Redesigning a nanobody against an Erg28-like protein, one mutation at a time

The target is an Erg28-like protein from Agaricomycetes, a large class of fungi; the sequence used may be only one domain of it. Its yeast relative, Erg28, helps hold sterol-making enzymes together at the endoplasmic reticulum membrane.

Target sequence: MSGILSALIPDAPGYLPYWQLLVSVTAIINGLQNFFSMKAARKIYNNVATNEPVTPLQARTFGIWTLTSGVVRWYCAYNIHQKVVYDMTLFTYLLAFAHFSLELLVFRSAKPNPGSMSPVVVSTSSLIWMLTQYDFYVRK

The binder is a nanobody, a single antibody domain that usually grips its target through three loops, CDR1, CDR2 and CDR3. Residues are counted straight along each chain, not by an antibody numbering scheme.

Starting nanobody: QVQLQESGGGLVQPGGSLRLSCAASGDINKYGYLGWYRQSPGKQRELVATITRRGSTYHVYSVKGRFTISRENAKNAWYLQMNSLKPEDTGVYYCHAAHEFLDDSWGQGTQVTVSS

Backbone model:
Amino acid sequence: MSGILSALIPDAPGYLPYWQLLVSVTAIINGLQNFFSMKAARKIYNNVATNEPVTPLQARTFGIWTLTSGVVRWYCAYNIHQKVVYDMTLFTYLLAFAHFSLELLVFRSAKPNPGSMSPVVVSTSSLIWMLTQYDFYVRK
Amino acid sequence: QVQLQESGGGLVQPGGSLRLSCAASGDINKYGYLGWYRQSPGKQRELVATITRRGSTYHVYSVKGRFTISRENAKNAWYLQMNSLKPEDTGVYYCHAAHEFLDDSWGQGTQVTVSS
Repeated sequence: MSGILSALIPDAPGYLPYWQLLVSVTAIINGLQNFFSMKAARKIYNNVATNEPVTPLQARTFGIWTLTSGVVRWYCAYNIHQKVVYDMTLFTYLLAFAHFSLELLVFRSAKPNPGSMSPVVVSTSSLIWMLTQYDFYVRK
Repeated sequence: QVQLQESGGGLVQPGGSLRLSCAASGDINKYGYLGWYRQSPGKQRELVATITRRGSTYHVYSVKGRFTISRENAKNAWYLQMNSLKPEDTGVYYCHAAHEFLDDSWGQGTQVTVSS
């Protein structure tokens, strides 16, 4: 049984668990912020020519999705060799990549800026990392 | 990339014990996984056990309770204590060190034979 201190630091055979932890904490903090302000969501969904500004309910819905993704990624940081957890986490990044790409390229609710591009960069980088290191973490 | 050398293999009767050692030419702490693989006659090389930098261990089901992996960082070495050996444990045992981004290191192998 690990103690409380051990639970805070992943048993990391490589660097990916630390990345997952960073992304998970960021997602949890940013997800929670959407319950108190629409500012972060409006930076992402920033194309007022095609859409009305994000409403409080839309921000909270986005916030719940972001929190859910963050929790999954947090579990992955501490359970990275379990295939089911690894695969679930891969799908959270695939969903994020698909969503933000569609909102930038198809629905045009977002115009490129640091706020709207950041989720694309993080999800793409995480997908590539997890796919290339699958055998190292899971299929050893 | 470190050089790995196995020792401790040999011939043993069923129910016997052996202790394999892997000596590394350099610092083993940079590797995320240290382990033992084996290759039985006519089969592909398979994982036997691993140990992480923090000392968490994994053993495949067929050896769980009989084999124990351990590590000694000060000596740049890790070990496989093999108890209650069975004829199906016969094969060439390789030590292995894995890094996320660098090439893995493998030993040359040591023969373990379990027969009457």

Structures and outcomes alike are computed here: predicted interfaces were compared, no affinity was measured, and whether any design really binds is unknown.

The site on the target has two parts. One is a loop running from I9 to G14, which carries an acidic residue, D11. The other is a helix near the end of the chain, offering W129, Q133, F136 and Y137, with K140 just beyond. In the starting model, the binder's CDR2 residues T52, R53, R54 and S56 work on the loop. Its CDR3 residues E100 and F101 reach the helix, A98 rests on F136, and Y33 in CDR1 touches P13, F136 and K140.

Step 1. The way I see it, D103P is a non-event for binding, with a prediction about level with the start, which remained the best design so far. D103 sits late in the binder's CDR3 and had no lasting contact with the target. Neither did the proline. Swapping a charged side chain for a rigid, uncharged one probably mattered little because nothing on the target was responding to it.

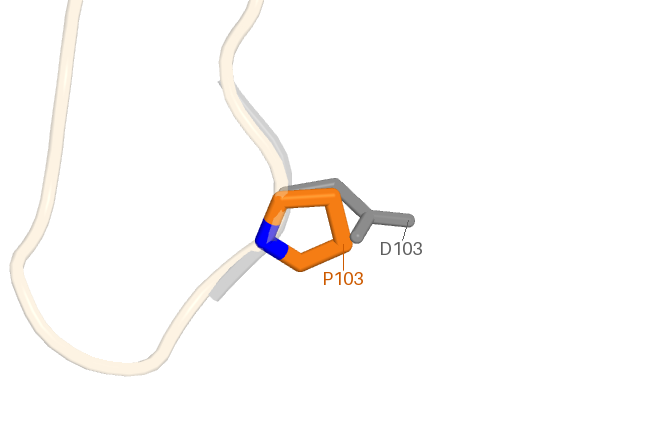
D103P, with the old side chain in gray and the new one in orange; no target residue, which would be blue, is close enough to be drawn. The close-ups each come from a single predicted structure, whose polar contacts are dashed; the text counts only contacts that most of the models share.

Step 2. Relative to the best design so far, A98L is predicted to bind much worse, so the start was kept. A98 is a CDR3 residue whose small side chain rested against the target's F136. With leucine there, the model no longer settled on a reliable placement of the binder, so there are no new contacts to compare. Leucine is greasy enough for an aromatic neighbor, but its extra bulk may not fit.

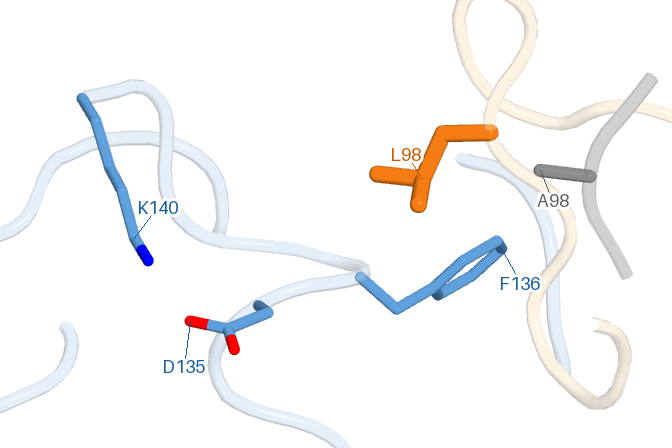
A98L beside target residues D135, F136 and K140.

Step 3. Entry for the E100N variant of this binder. Verdict: a severely impaired binder, by prediction, and not carried forward. E100 in CDR3 was the busiest residue in the interface. It lay against G14, W129, Q133, F136 and Y137, and hydrogen-bonded to W129, Y137 and the backbone of Y15, while its own backbone bonded to Q133. With asparagine, no trustworthy placement emerged. Asparagine is polar but shorter and uncharged, which may be too little to hold this network.

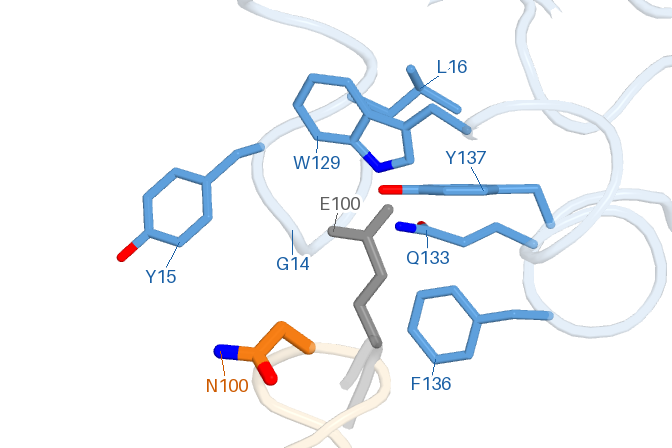
E100N among target residues G14, Y15, L16, W129, Q133, F136 and Y137.

Step 4. The way I see it, G32W is a heavy loss for binding, at least as predicted, and the start stayed in place. G32 lies in CDR1, where it only grazed the target's P13. Tryptophan, the largest side chain, replaced the smallest, and the model lost confidence in where the binder sits. Crowding near the loop is a reasonable guess at the cause.

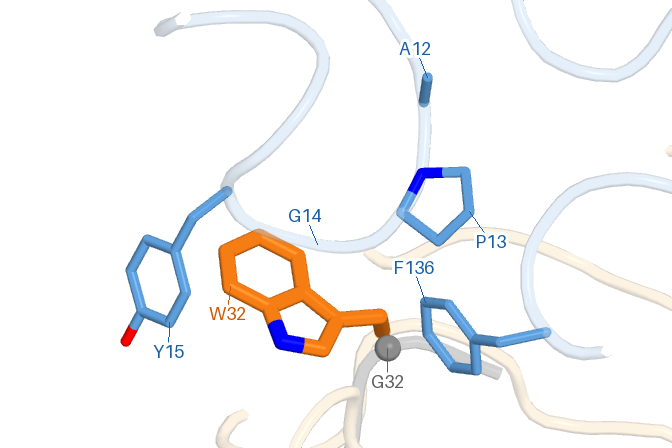
G32W near target residues A12, P13, G14, Y15 and F136.

Step 5. Relative to the best design so far, E100I is predicted to bind far worse, and it was set aside. This is the same CDR3 position as in step 3, with the same web of contacts at stake around W129, Q133 and Y137. Isoleucine could still offer a greasy surface, but its side chain cannot form hydrogen bonds. Again the model found no dependable placement, which suggests that packing alone does not replace the glutamate.

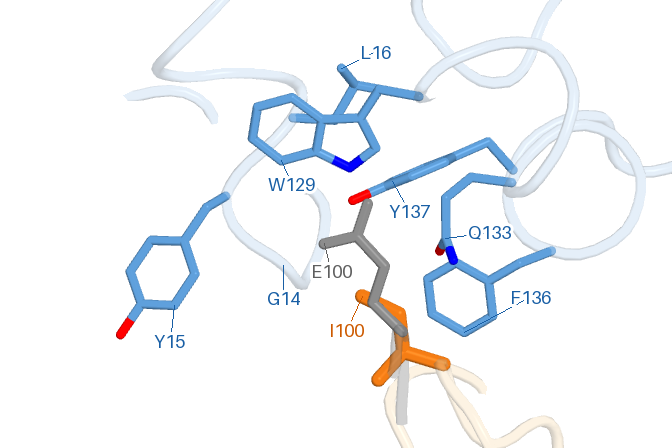
E100I among target residues G14, Y15, L16, W129, Q133, F136 and Y137.

Step 6. Entry for the A98P variant of this binder. Verdict: an impaired binder, by prediction, so the start was retained. Proline kept A98's contact with F136, and the binder's Y58 newly rested on the target's R139. However, R53 in CDR2 lost its hydrogen bond to the backbone of A12. That loss may contribute, as may proline's stiffness and slightly greater size in CDR3, but the contacts do not settle which.

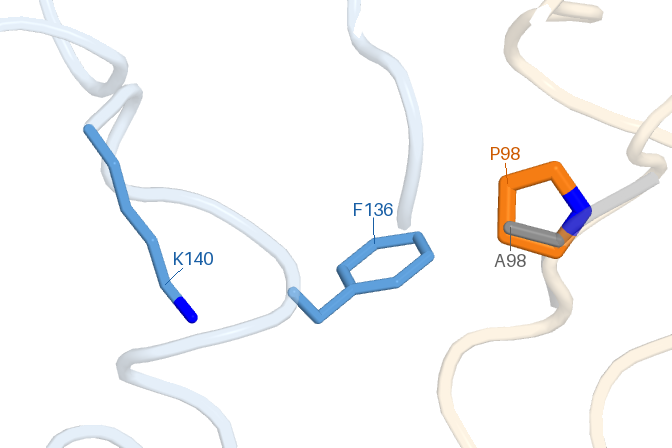
A98P beside target residues F136 and K140.

Step 7. The way I see it, R53P is a gain for binding, as modelled, and it became the best design so far. R53 in CDR2 had used its long, charged side chain to hydrogen-bond to the backbone of A12. Proline gave that up and only brushed D11, A12 and P13. Meanwhile, the neighboring R54 gained a hydrogen bond from its own backbone to D11. A stiffer loop that presents R54 better would fit this result, though that is an inference.

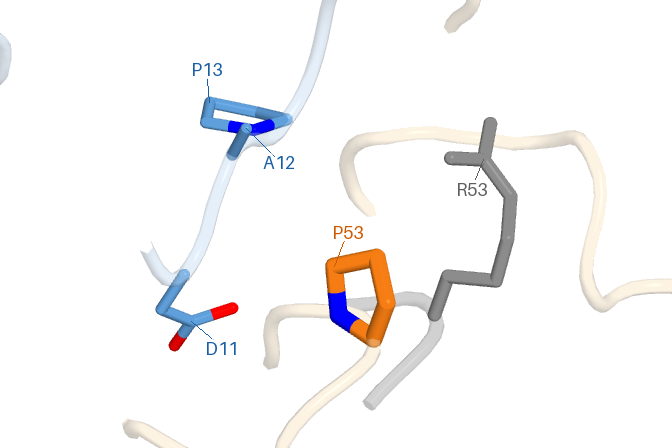
R53P beside target residues D11, A12 and P13.

Step 8. Relative to the best design so far, Y58D is predicted to bind about the same, so the R53P design was kept. Y58, at the far end of CDR2, had its aromatic ring against the target's R139. Aspartate has the opposite charge to R139 but made no lasting contact. Elsewhere, Y37 gained a hydrogen bond to R139 and P53 settled onto P13, while S56 lost its hydrogen bond to D11. These gains and losses may roughly cancel.

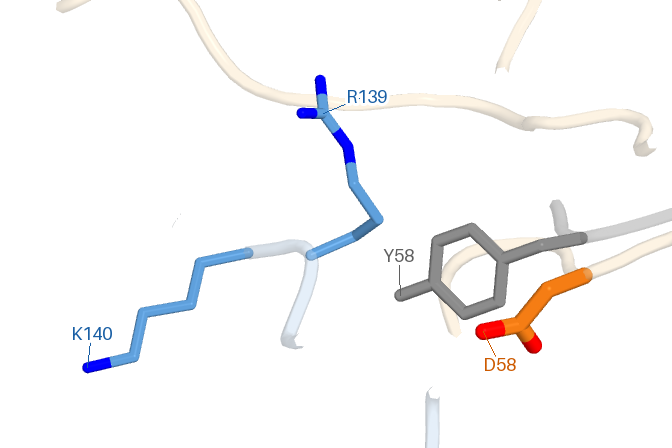
Y58D near target residues R139 and K140.

Step 9. Entry for the A98Y variant of this binder. Verdict: a badly impaired binder, by prediction, and the R53P design stood. In this background, A98 touched F136 only lightly. Tyrosine might have stacked on that aromatic ring, yet the model gave no reliable placement. As with leucine, size is the likeliest problem.

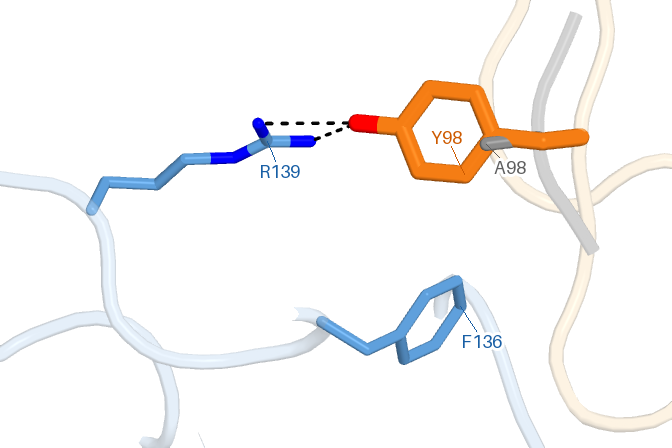
A98Y beside target residues F136 and R139.

Step 10. The way I see it, D104P is a loss for binding, going by the prediction, and it was not adopted. D104 is near the end of CDR3 and touched nothing on the target, and nor did its replacement. The changes were indirect: F101 gained contact with Q133, but the backbone hydrogen bonds from R54 to D11 and from E100 to Q133 disappeared. Proline's rigidity may have shifted the loop.

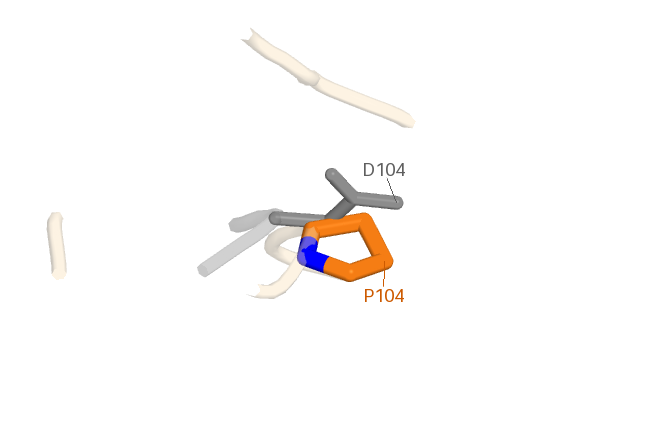
D104P, at a position where no target residue is close enough to be drawn.

Step 11. Relative to the best design so far, S56T is predicted to bind about equally well, and the R53P design was kept. S56 is a CDR2 residue that hydrogen-bonded to D11, and threonine did the same. Y33 picked up contact with K140, while E100's backbone lost its hydrogen bond to Q133. Threonine carries the same hydroxyl group as serine, so a similar result is unsurprising.

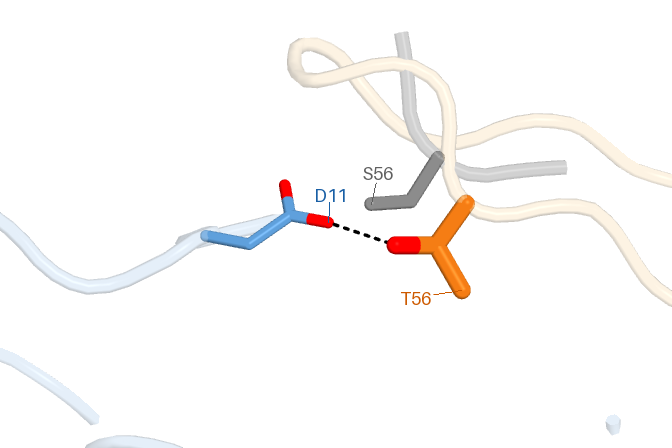
S56T beside target residue D11.

Step 12. Entry for the R54Y variant of this binder. Verdict: a severely impaired binder, by prediction, so nothing was carried forward. In CDR2, R54's side chain hydrogen-bonded to the backbones of S6 and I9 and lay against D11, to which its backbone also bonded. With tyrosine, the placement became unreliable. Tyrosine can form hydrogen bonds but lacks the positive charge that suits an acidic neighbor, a plausible reason for the drop.

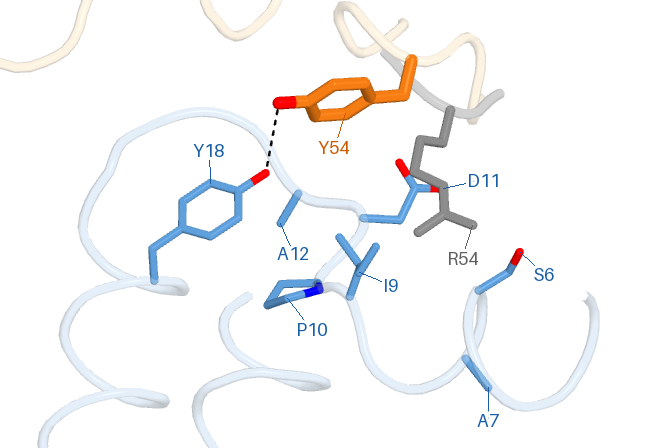
R54Y among target residues S6, A7, I9, P10, D11, A12 and Y18.

Step 13. The way I see it, A98L is a large loss for binding, again only as predicted, and the R53P design remained in place. This is the mutation from step 2, now tried alongside P53. A98 was lightly touching F136, and leucine once more left the model without a dependable placement. The change in CDR2 evidently did not make room for it.

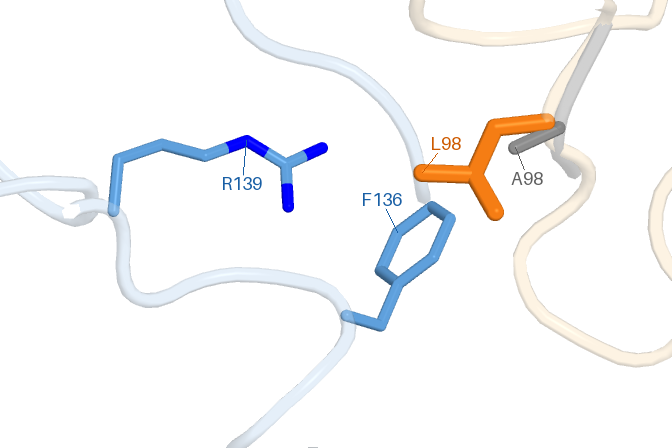
A98L, with P53 present, beside target residues F136 and R139.

Step 14. Relative to the best design so far, S56R is predicted to be the better binder, and it was carried forward on top of R53P. Serine had offered D11 a single hydrogen bond. Arginine formed a salt bridge with D11, lay against H81 and hydrogen-bonded to the backbone of K140, while Y33 also gained contact with K140. A long, positively charged side chain suits the acidic D11 and can reach further across the target, which probably explains the predicted gain.

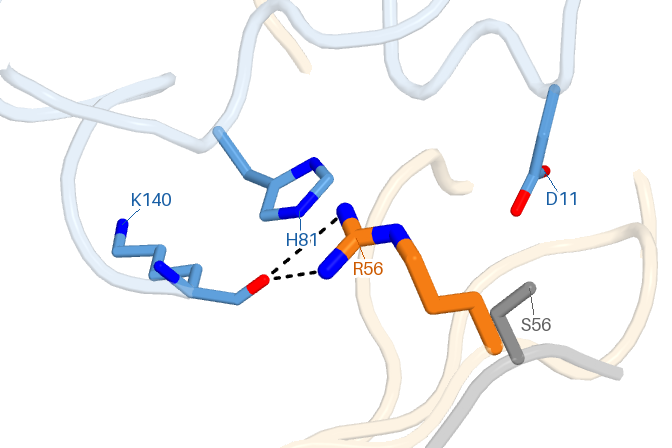
S56R among target residues D11, H81 and K140.

Step 15. Entry for the A98L variant of this binder. Verdict: a severely impaired binder, by prediction, leaving the previous design as the best. Here leucine was tested with both P53 and R56 in place. Alanine's light touch on F136 was replaced by another unreliable placement, so the stronger modelled CDR2 contacts did not rescue the bulkier side chain.

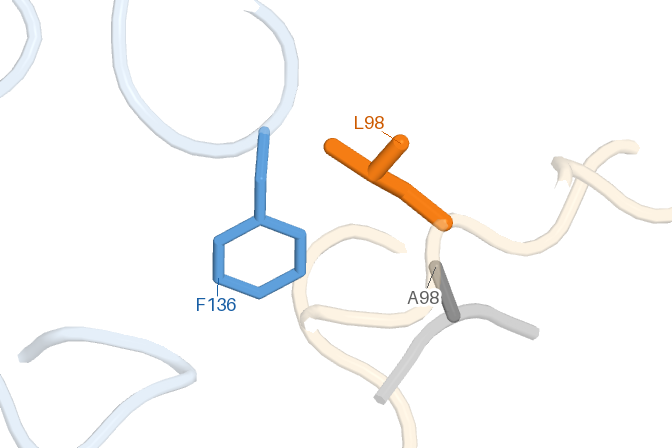
A98L, with P53 and R56 present, beside target residue F136.

The best design overall is therefore the starting nanobody with R53P/S56R. It is predicted to be far better than the start, though the modelled interface inspires only moderate confidence.

Final nanobody: QVQLQESGGGLVQPGGSLRLSCAASGDINKYGYLGWYRQSPGKQRELVATITPRGRTYHVYSVKGRFTISRENAKNAWYLQMNSLKPEDTGVYYCHAAHEFLDDSWGQGTQVTVSS

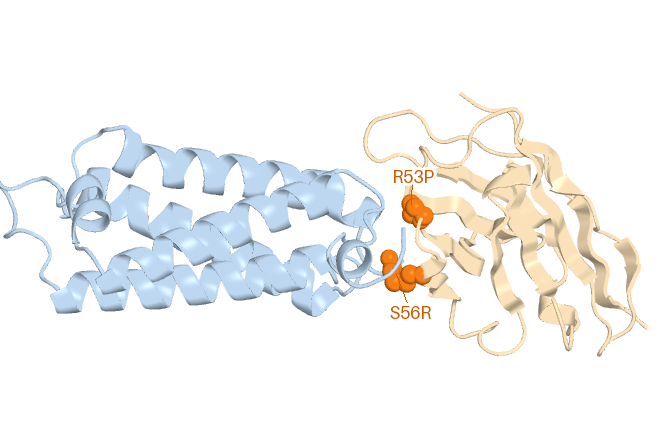
The whole final complex, with the target in pale blue, the binder in pale orange, and the changed side chains at 53 and 56 as orange spheres.

What this target wants from a binder

The predictions favor a binder that meets the acidic D11 with positive charge and reaches the W129 to Y137 helix with a glutamate. At position 56, arginine was favored over serine, while threonine merely matched serine. At 54, arginine looks worth keeping, although tyrosine was the only alternative tried. At 53, proline was favored over arginine, even though it makes little contact itself.

In CDR3, E100 appears central: neither a shorter polar side chain nor a greasy one stood in for it. Position 98 calls for something small. Leucine fared badly in three backgrounds, tyrosine did no better, and even proline cost something. G32 is also best left small, judging by tryptophan alone.

Positions without direct contact still deserve care, since proline was tolerated at 103 but not at 104. Position 58 seems forgiving, as aspartate matched tyrosine there. Y33, T52 and F101 keep their contacts in the final model, but they were never varied, so their importance remains an open question.